# Side-chain swaps in a minibinder against a Streptomyces DUF4265 protein

The binder covers a surface of strands and loops on its target, a DUF4265 domain-containing protein from Streptomyces, where hydrophobic and charged side chains lie close together. The binder itself has 70 residues, forming an extended N-terminal loop and three helices. All structures and binding effects here come from computation rather than experiment.

Target sequence: MSNESPAHSGHVALQIGAAASGKPVYETLPARAIGPDTYELTGSPGLVEGCAAGDVLKVAADGTFQIEHRGPNLCVQTFGDPPFTATSLEALITAFAPLNGLVEAPADRHFIVITVPATAGVPTVERVMESWASAVPGRLEWNISNI

Starting binder: MLSFFFFSDKNEAIRIKAARLFRRAGERMKEEIEKKGGKFTEEERREFLRERLSPFFPDHPEEIEAIIDR

In silico complex, binder last:
């Protein structure tokens, strides 16, 4: 029958949390709408936790979501103060290249997000992150945000 | 390709993320200290969080206290 895909370049707004005022704050992510309230992420969130590129989400009106189907990726989020240098970002790109990880950051590099196939394995990703973090000046936190 | 890094309020998004991450860091520090027979007091936890959050709330120290109290 139809080989029509519901996929198109699109986006979805997911709630990060609430500001001190109580006002909800959102991150807009690239996604394909694939059904009612249902989206496949085509990029990993920089700040929203609990999901990664390739996941299928059921999204509520307030931007909270449930995982309908986990996709093939781990999402690693890093956060630094001061913002990461270009050298630190390049080191991370180099470290994840053999794992087929995609490393991305906003222009100011306040955070970095990595999308890496889950087949790389959590212990391997953790070892890479620990090694990289030990060489980064300043304060940083990182986690695998979708496990 | 990644998300567009579009936020309804980027500064608040960063603040929410920092609060979440540093609260978790404090919990990990408490667990590690207590595993070794030490004590990580409530005052030490609060000071840890003040130090880490202050760059994100330079004019609003009361917001830091509210985050700590959550």
């Amino acid at each position: 029958m139809s080989n029509e895909s519901p996929a198109h370049s699109g986006h979805v707004a997911l709630q990060i949390g609430a500001a001190a005022s109580g006002k909800p704050v959102y991150e807009t992510l690239p996604a394909r709408a694939i059904g009612p309230d249902t989206y496949e992420l085509t990029g990993s969130p920089g700040l929203v936790e609990g999901c990664a590129a390739g996941d299928v989400l059921k999204v509520a009106a307030d931007g909270t979501f449930q995982i309908e189907h986990r996709g093939p990726n781990l999402c690693v989020q890093t956060f630094g103060d001061p913002p990461f240098t270009a050298t630190s970002l390049e080191a991370l790109i180099t470290a994840f290249a053999p794992l087929n990880g995609l490393v991305e950051a906003p222009a100011d590099r306040h955070f970095i997000v990595i999308t890496v196939p889950a087949t790389a394995g959590v212990p391997t990703v953790e070892r890479v992150m620990e090694s990289w973090a030990s060489a980064v000046p300043g304060r940083l936190e990182w986690n695998i945000s979708n496990i | 390709m990644l998300s567009f890094f579009f936020f309804s309020d980027k500064n608040e998004a960063i603040r929410i993320k920092a609060a979440r991450l540093f609260r978790r860091a404090g919990e990990r520090m408490k667990e590690e200290i207590e595993k070794k027979g030490g004590k990580f007091t409530e005052e030490e936890r609060r000071e840890f969080l003040r130090e880490r959050l202050s760059p994100f709330f330079p004019d609003h120290p009361e917001e830091i206290e509210a985050i700590i109290d959550r």

Swaps always refer to the binder. Each design is built on and compared with the reference, the best design so far, which is initially the starting binder.

1. What follows from the loop swaps Phe4→Tyr/Ser8→Asp/His60→Asn? The set is predicted to be deleterious and is dropped. Phe4 rests against target His11 and Pro30, whereas tyrosine finds no lasting partner. Asp8 keeps the hydrogen bonds to target Tyr26, and position 60 has no stable target contact either way. Lost packing at position 4 is a plausible cause, though it is not isolated.

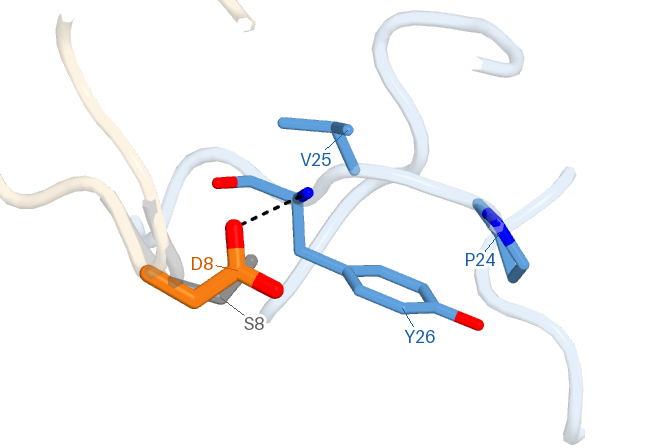
Ser8→Asp near target Val25 and Tyr26, with the old side chain gray, the new one orange and target residues blue. Throughout, dashed lines are the polar contacts of just the one model drawn; some don't hold up in repeat predictions, and the text doesn't count them.

2. How does Phe5→Asn/Ser8→Tyr/Arg24→Thr/Arg70→Phe fare? It is computed to be highly unfavorable, and the reference stands. In the reference, Phe5 nestles among target residues including Pro106, Phe111 and Val113, while Arg24 pairs with target Glu49. The swaps probably sacrifice both interactions, but this design cannot be placed reliably on the target.

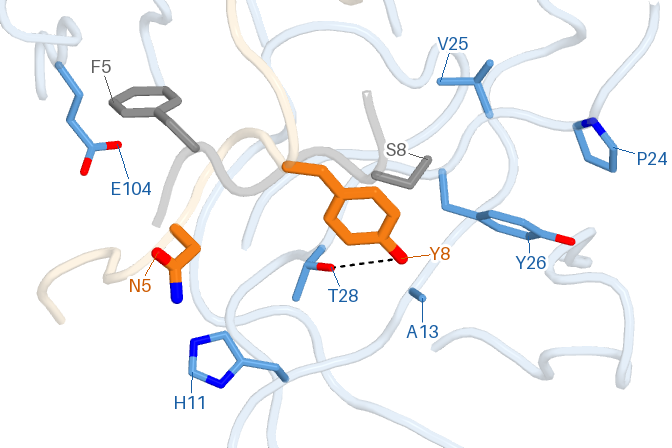
Phe5→Asn/Ser8→Tyr, with target His11, Tyr26, Thr28 and Glu104.

3. What does Phe22→Trp do in the first helix? The modelled interface improves, making this the reference. Phenylalanine touches only target Glu141, while the larger indole also reaches target Arg139 and Leu140. Broader coverage of that strand likely explains the gain.

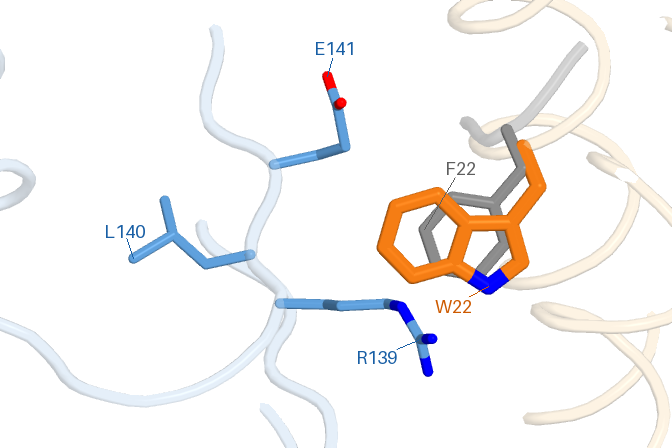
Phe22→Trp beside target Arg139, Leu140 and Glu141.

4. Does Ile16→Val, in the same helix, make a difference? It is predicted to be neutral, so the reference keeps isoleucine. Of the contacts with target Ile16, Gly17, Ala18 and Val25, the shorter valine retains only Gly17. Binder Glu12 now meets target Val25, which may compensate.

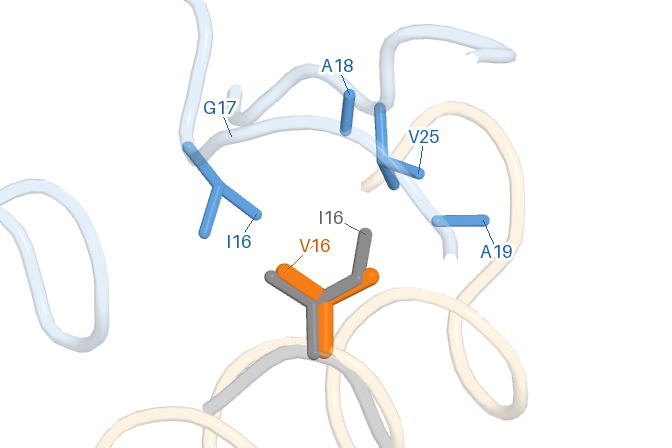
Ile16→Val among target Ile16, Gly17, Ala18 and Val25.

5. What happens when Lys17→Asp reverses a charge on the first helix? The swap is expected to reduce affinity and is discarded. Lysine lies against target Phe79, forms a salt bridge with target Glu49, and hydrogen-bonds to target Gln77 and the Leu47 backbone. Aspartate loses these links and brings a like charge near Glu49. Binder Arg20 takes over the salt bridge, apparently without repaying the cost.

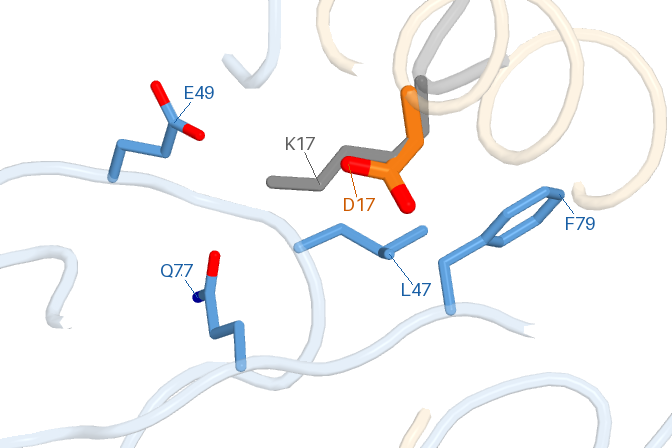
Lys17→Asp with target Leu47, Glu49, Gln77 and Phe79.

6. Where does Phe6→Leu/Leu21→Ala/Glu51→Asp lead? This design is superior by the score and becomes the reference. All three positions keep their target partners: Thr28 for Leu6, Phe79 and Glu141 for Ala21, and Arg139 for Asp51. Binder Arg24 gains packing against target Glu141 and Asn143, and binder Arg28 bonds to the backbone of target Trp142, although binder Lys17 loses its salt bridge. The small alanine may let the first helix settle differently, but no swap can be credited alone.

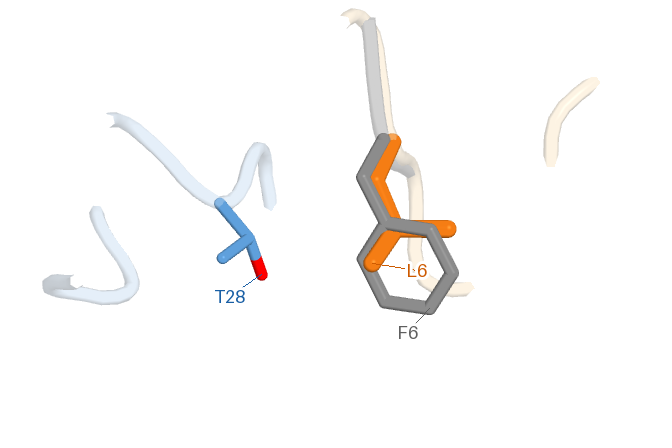
Phe6→Leu next to target Thr28.

7. What is the effect of Glu12→Asp/Ile16→Thr/Asp51→Glu/Phe56→Asp? The modelled interface deteriorates sharply, and nothing is kept. On the second helix, Phe56 covers target Phe79, Asp81 and His110; aspartate gives up that packing and sets a negative charge beside Asp81. The more polar Thr16 only grazes the target. Positions 12 and 51 retain their contacts, so the other two swaps are likelier causes.

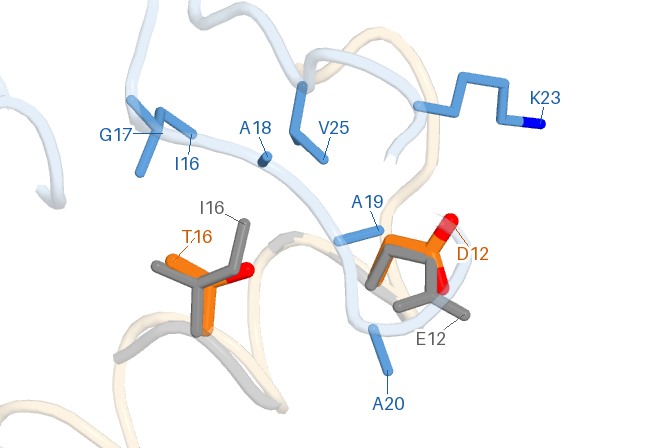
Glu12→Asp/Ile16→Thr near target Ile16, Ala18, Ala19 and Val25.

8. How does the first helix take Ile16→Asn/Ala18→Met/Arg28→Leu? The combination is predicted to be strongly deleterious and is set aside. No dependable bound arrangement emerges, so only the old contacts offer clues. Asparagine puts an amide on a nonpolar patch, methionine may crowd target Phe79, and leucine cannot form the salt bridge to target Glu141.

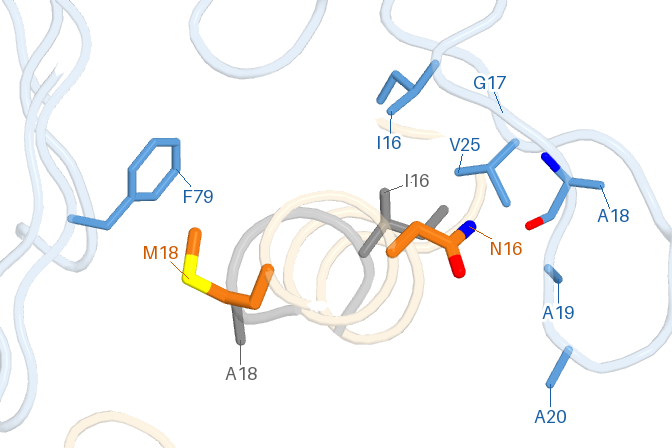
Ile16→Asn/Ala18→Met with target Ile16, Gly17, Val25 and Phe79.

9. What comes of Ala25→His, also on the first helix? It is far inferior by the score, so alanine stays. Alanine just brushes target Glu141, whereas histidine presses against it and adds a hydrogen bond. However, binder Asp51 loses its salt bridge to target Arg139, and binder Phe56 leaves target His110. The added bulk seems to disturb the seating of the second helix.

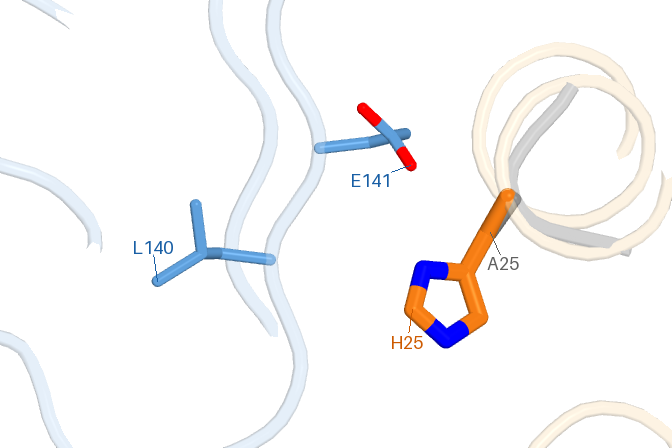
Ala25→His beside target Leu140 and Glu141.

10. How does Ser8→Thr/Asp9→Met/Asp51→Trp/Phe56→Lys compare? It is expected to reduce affinity greatly and is not adopted. Thr8 preserves the bonds to target Tyr26, and Met9 adds packing with target Lys23 and Val25. Trp51 touches target Arg139 but cannot pair with its charge, while Lys56 trades aromatic packing for polar links to target Asp81 and His110. The new contacts probably fail to offset those two losses.

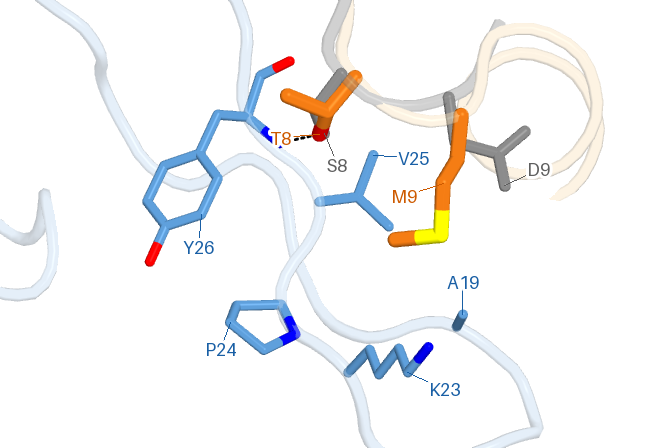
Ser8→Thr/Asp9→Met alongside target Lys23, Val25 and Tyr26.

11. What about Leu6→Arg/Ile16→Val/Arg20→Gln/Arg52→Tyr? The set is predicted to be beneficial and gives the new reference. Arg6 keeps the backbone bond to target Thr28, Gln20 keeps the bond to the backbone of target Ile16, and Val16 covers a smaller patch. Tyr52 still lies against target Arg139, but without arginine's like charge. Binder Lys17 also regains its salt bridge to target Glu49. Either electrostatic change could contribute, though neither is tested separately.

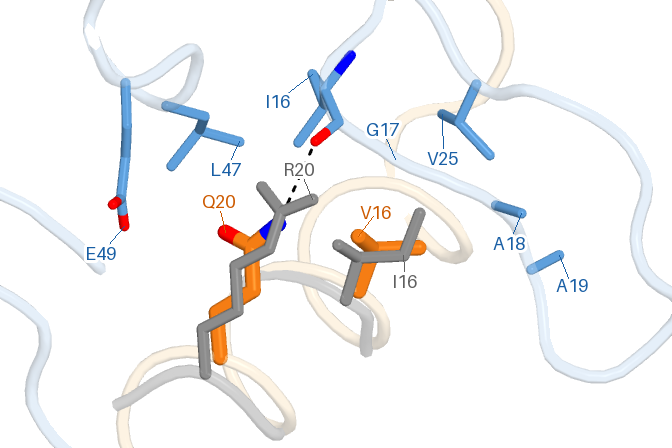
Ile16→Val/Arg20→Gln with target Ile16, Gly17, Leu47 and Glu49.

12. What does Leu2→Phe bring to the N-terminus? The computed result is essentially unchanged, as is the reference. Leucine touches target Ala107, while phenylalanine holds no steady contact, and binder Met1 and Ser3 lose backbone bonds to target Ala105. The contacts do not explain why this costs so little.

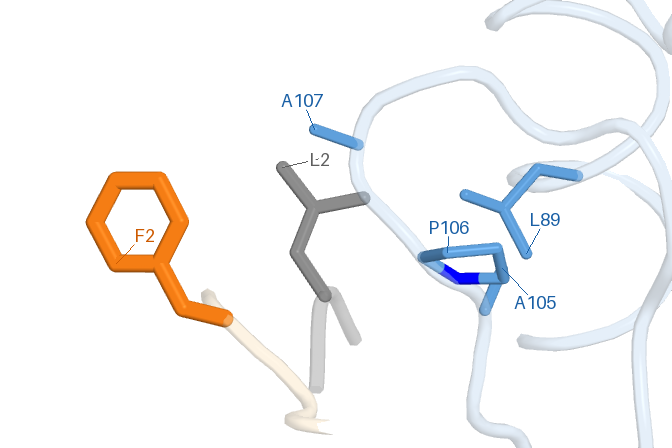
Leu2→Phe near target Leu89, Ala105, Pro106 and Ala107.

13. How does the same loop respond to Phe5→Ile? The swap is computed to be unfavorable, and phenylalanine remains. Isoleucine leaves the site around target Pro106, Phe111 and Val113 for target Glu27 and Leu29. Binder Met1 and Ser3 also lose their bonds to target Ala105. Hydrophobicity alone appears insufficient here; the ring's size and flatness probably matter.

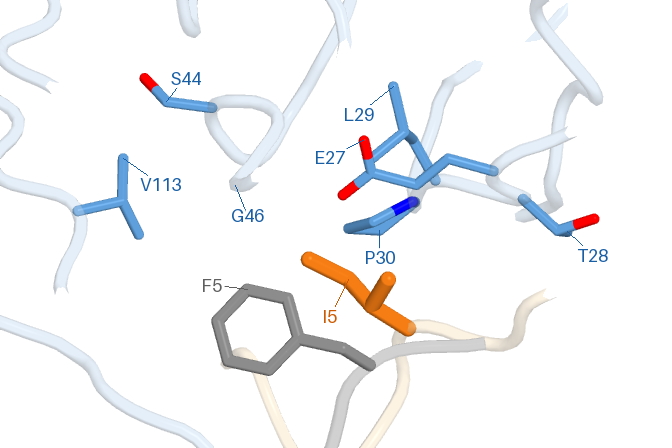
Phe5→Ile with target Glu27, Leu29, Gly46 and Val113.

14. What results from Pro55→Ser in the second helix? The modelled interface deteriorates greatly, so proline is retained. Proline only skims target Asp81, and serine gains a backbone hydrogen bond with target Arg139. Yet binder Asp51 loses its own backbone bond to that arginine, binder Lys17 leaves target Phe79, and binder Arg28 loses its bond to target Trp142. Proline's rigidity may hold a shape that supports these other contacts.

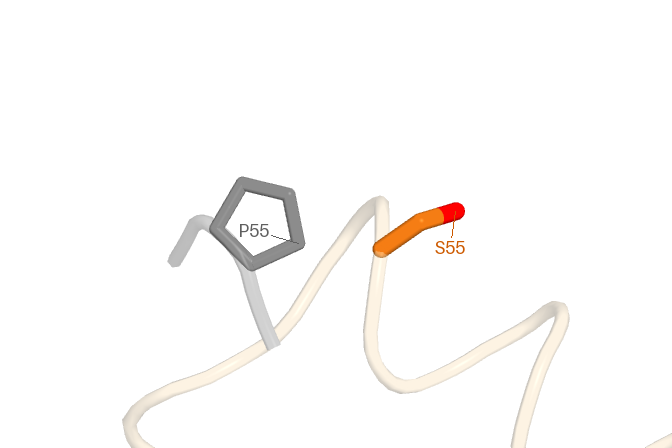
Pro55→Ser, with the old binder laid onto the new pose.

15. How does Ala13→Ile/Tyr52→His/Phe56→Pro/Arg70→Lys turn out? It is computed to be very unfavorable and goes no further. Its placement on the target is too uncertain for contacts to be read. Pro56 removes the ring that meets target Phe79 and Asp81 and may distort the helix, while Ile13 could crowd target Ile16, Val25 and Leu47, which alanine lightly touches.

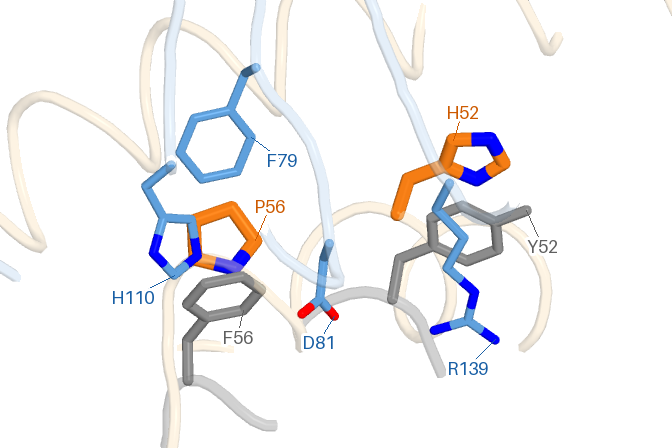
Tyr52→His/Phe56→Pro laid onto the reference pose, with target Phe79, Asp81, His110 and Arg139.

16. What changes with Leu2→Tyr? The swap is predicted to be neutral, and leucine stays. Tyrosine keeps the contact with target Ala107, adds target Leu89 and Pro106, and hydrogen-bonds to target Arg109. Together with the phenylalanine result, this suggests that the side chain at this position has little influence.

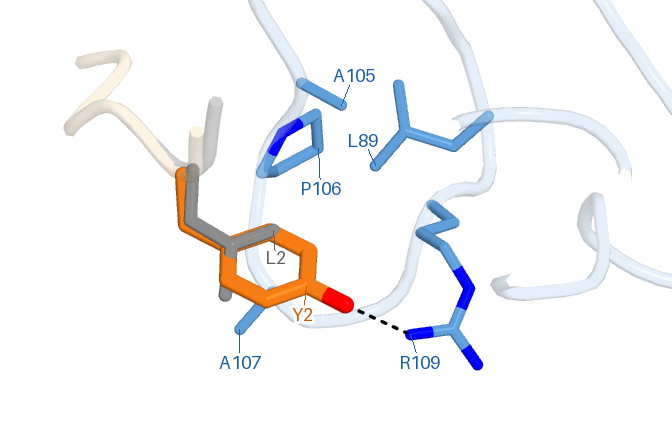
Leu2→Tyr among target Leu89, Pro106, Ala107 and Arg109.

The best overall is design 11, predicted to be far superior to the start. It accumulates the swaps of designs 3, 6 and 11, amounting to Phe6→Arg/Ile16→Val/Arg20→Gln/Leu21→Ala/Phe22→Trp/Glu51→Asp/Arg52→Tyr.

Final binder: MLSFFRFSDKNEAIRVKAAQAWRRAGERMKEEIEKKGGKFTEEERREFLRDYLSPFFPDHPEEIEAIIDR

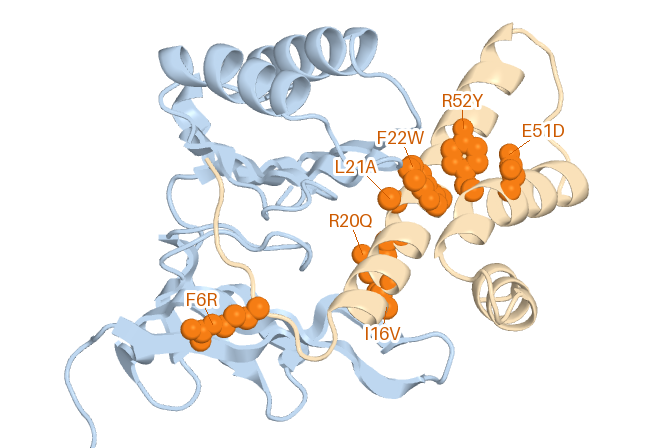
The final complex, with the target pale blue, the binder pale orange and side chains that differ from the start as orange spheres.

In the binder's N-terminal loop, the predictions favor an aromatic Phe5 against target Phe111 and Val113, plus backbone pairing from positions 6 and 8 to target Thr28 and Tyr26. Positions 2 and 6 accept varied side chains.

Along the first helix, they favor isoleucine or valine at 16, lysine at 17 near target Glu49, tryptophan at 22 over target Arg139 to Glu141, and a small alanine at 25. Arginines at 24 and 28 complement the target's glutamates. On the second helix, they favor Pro55 and, judging only from combined swaps, an acid at 51 and an uncharged ring at 52 beside target Arg139, with Phe56 against target Phe79.

The models argue against like charges beside target Glu49 or Asp81, added bulk at binder position 25 and, less certainly, polar residues at binder position 16. They also discourage gaining one hydrogen bond at the expense of established contacts elsewhere.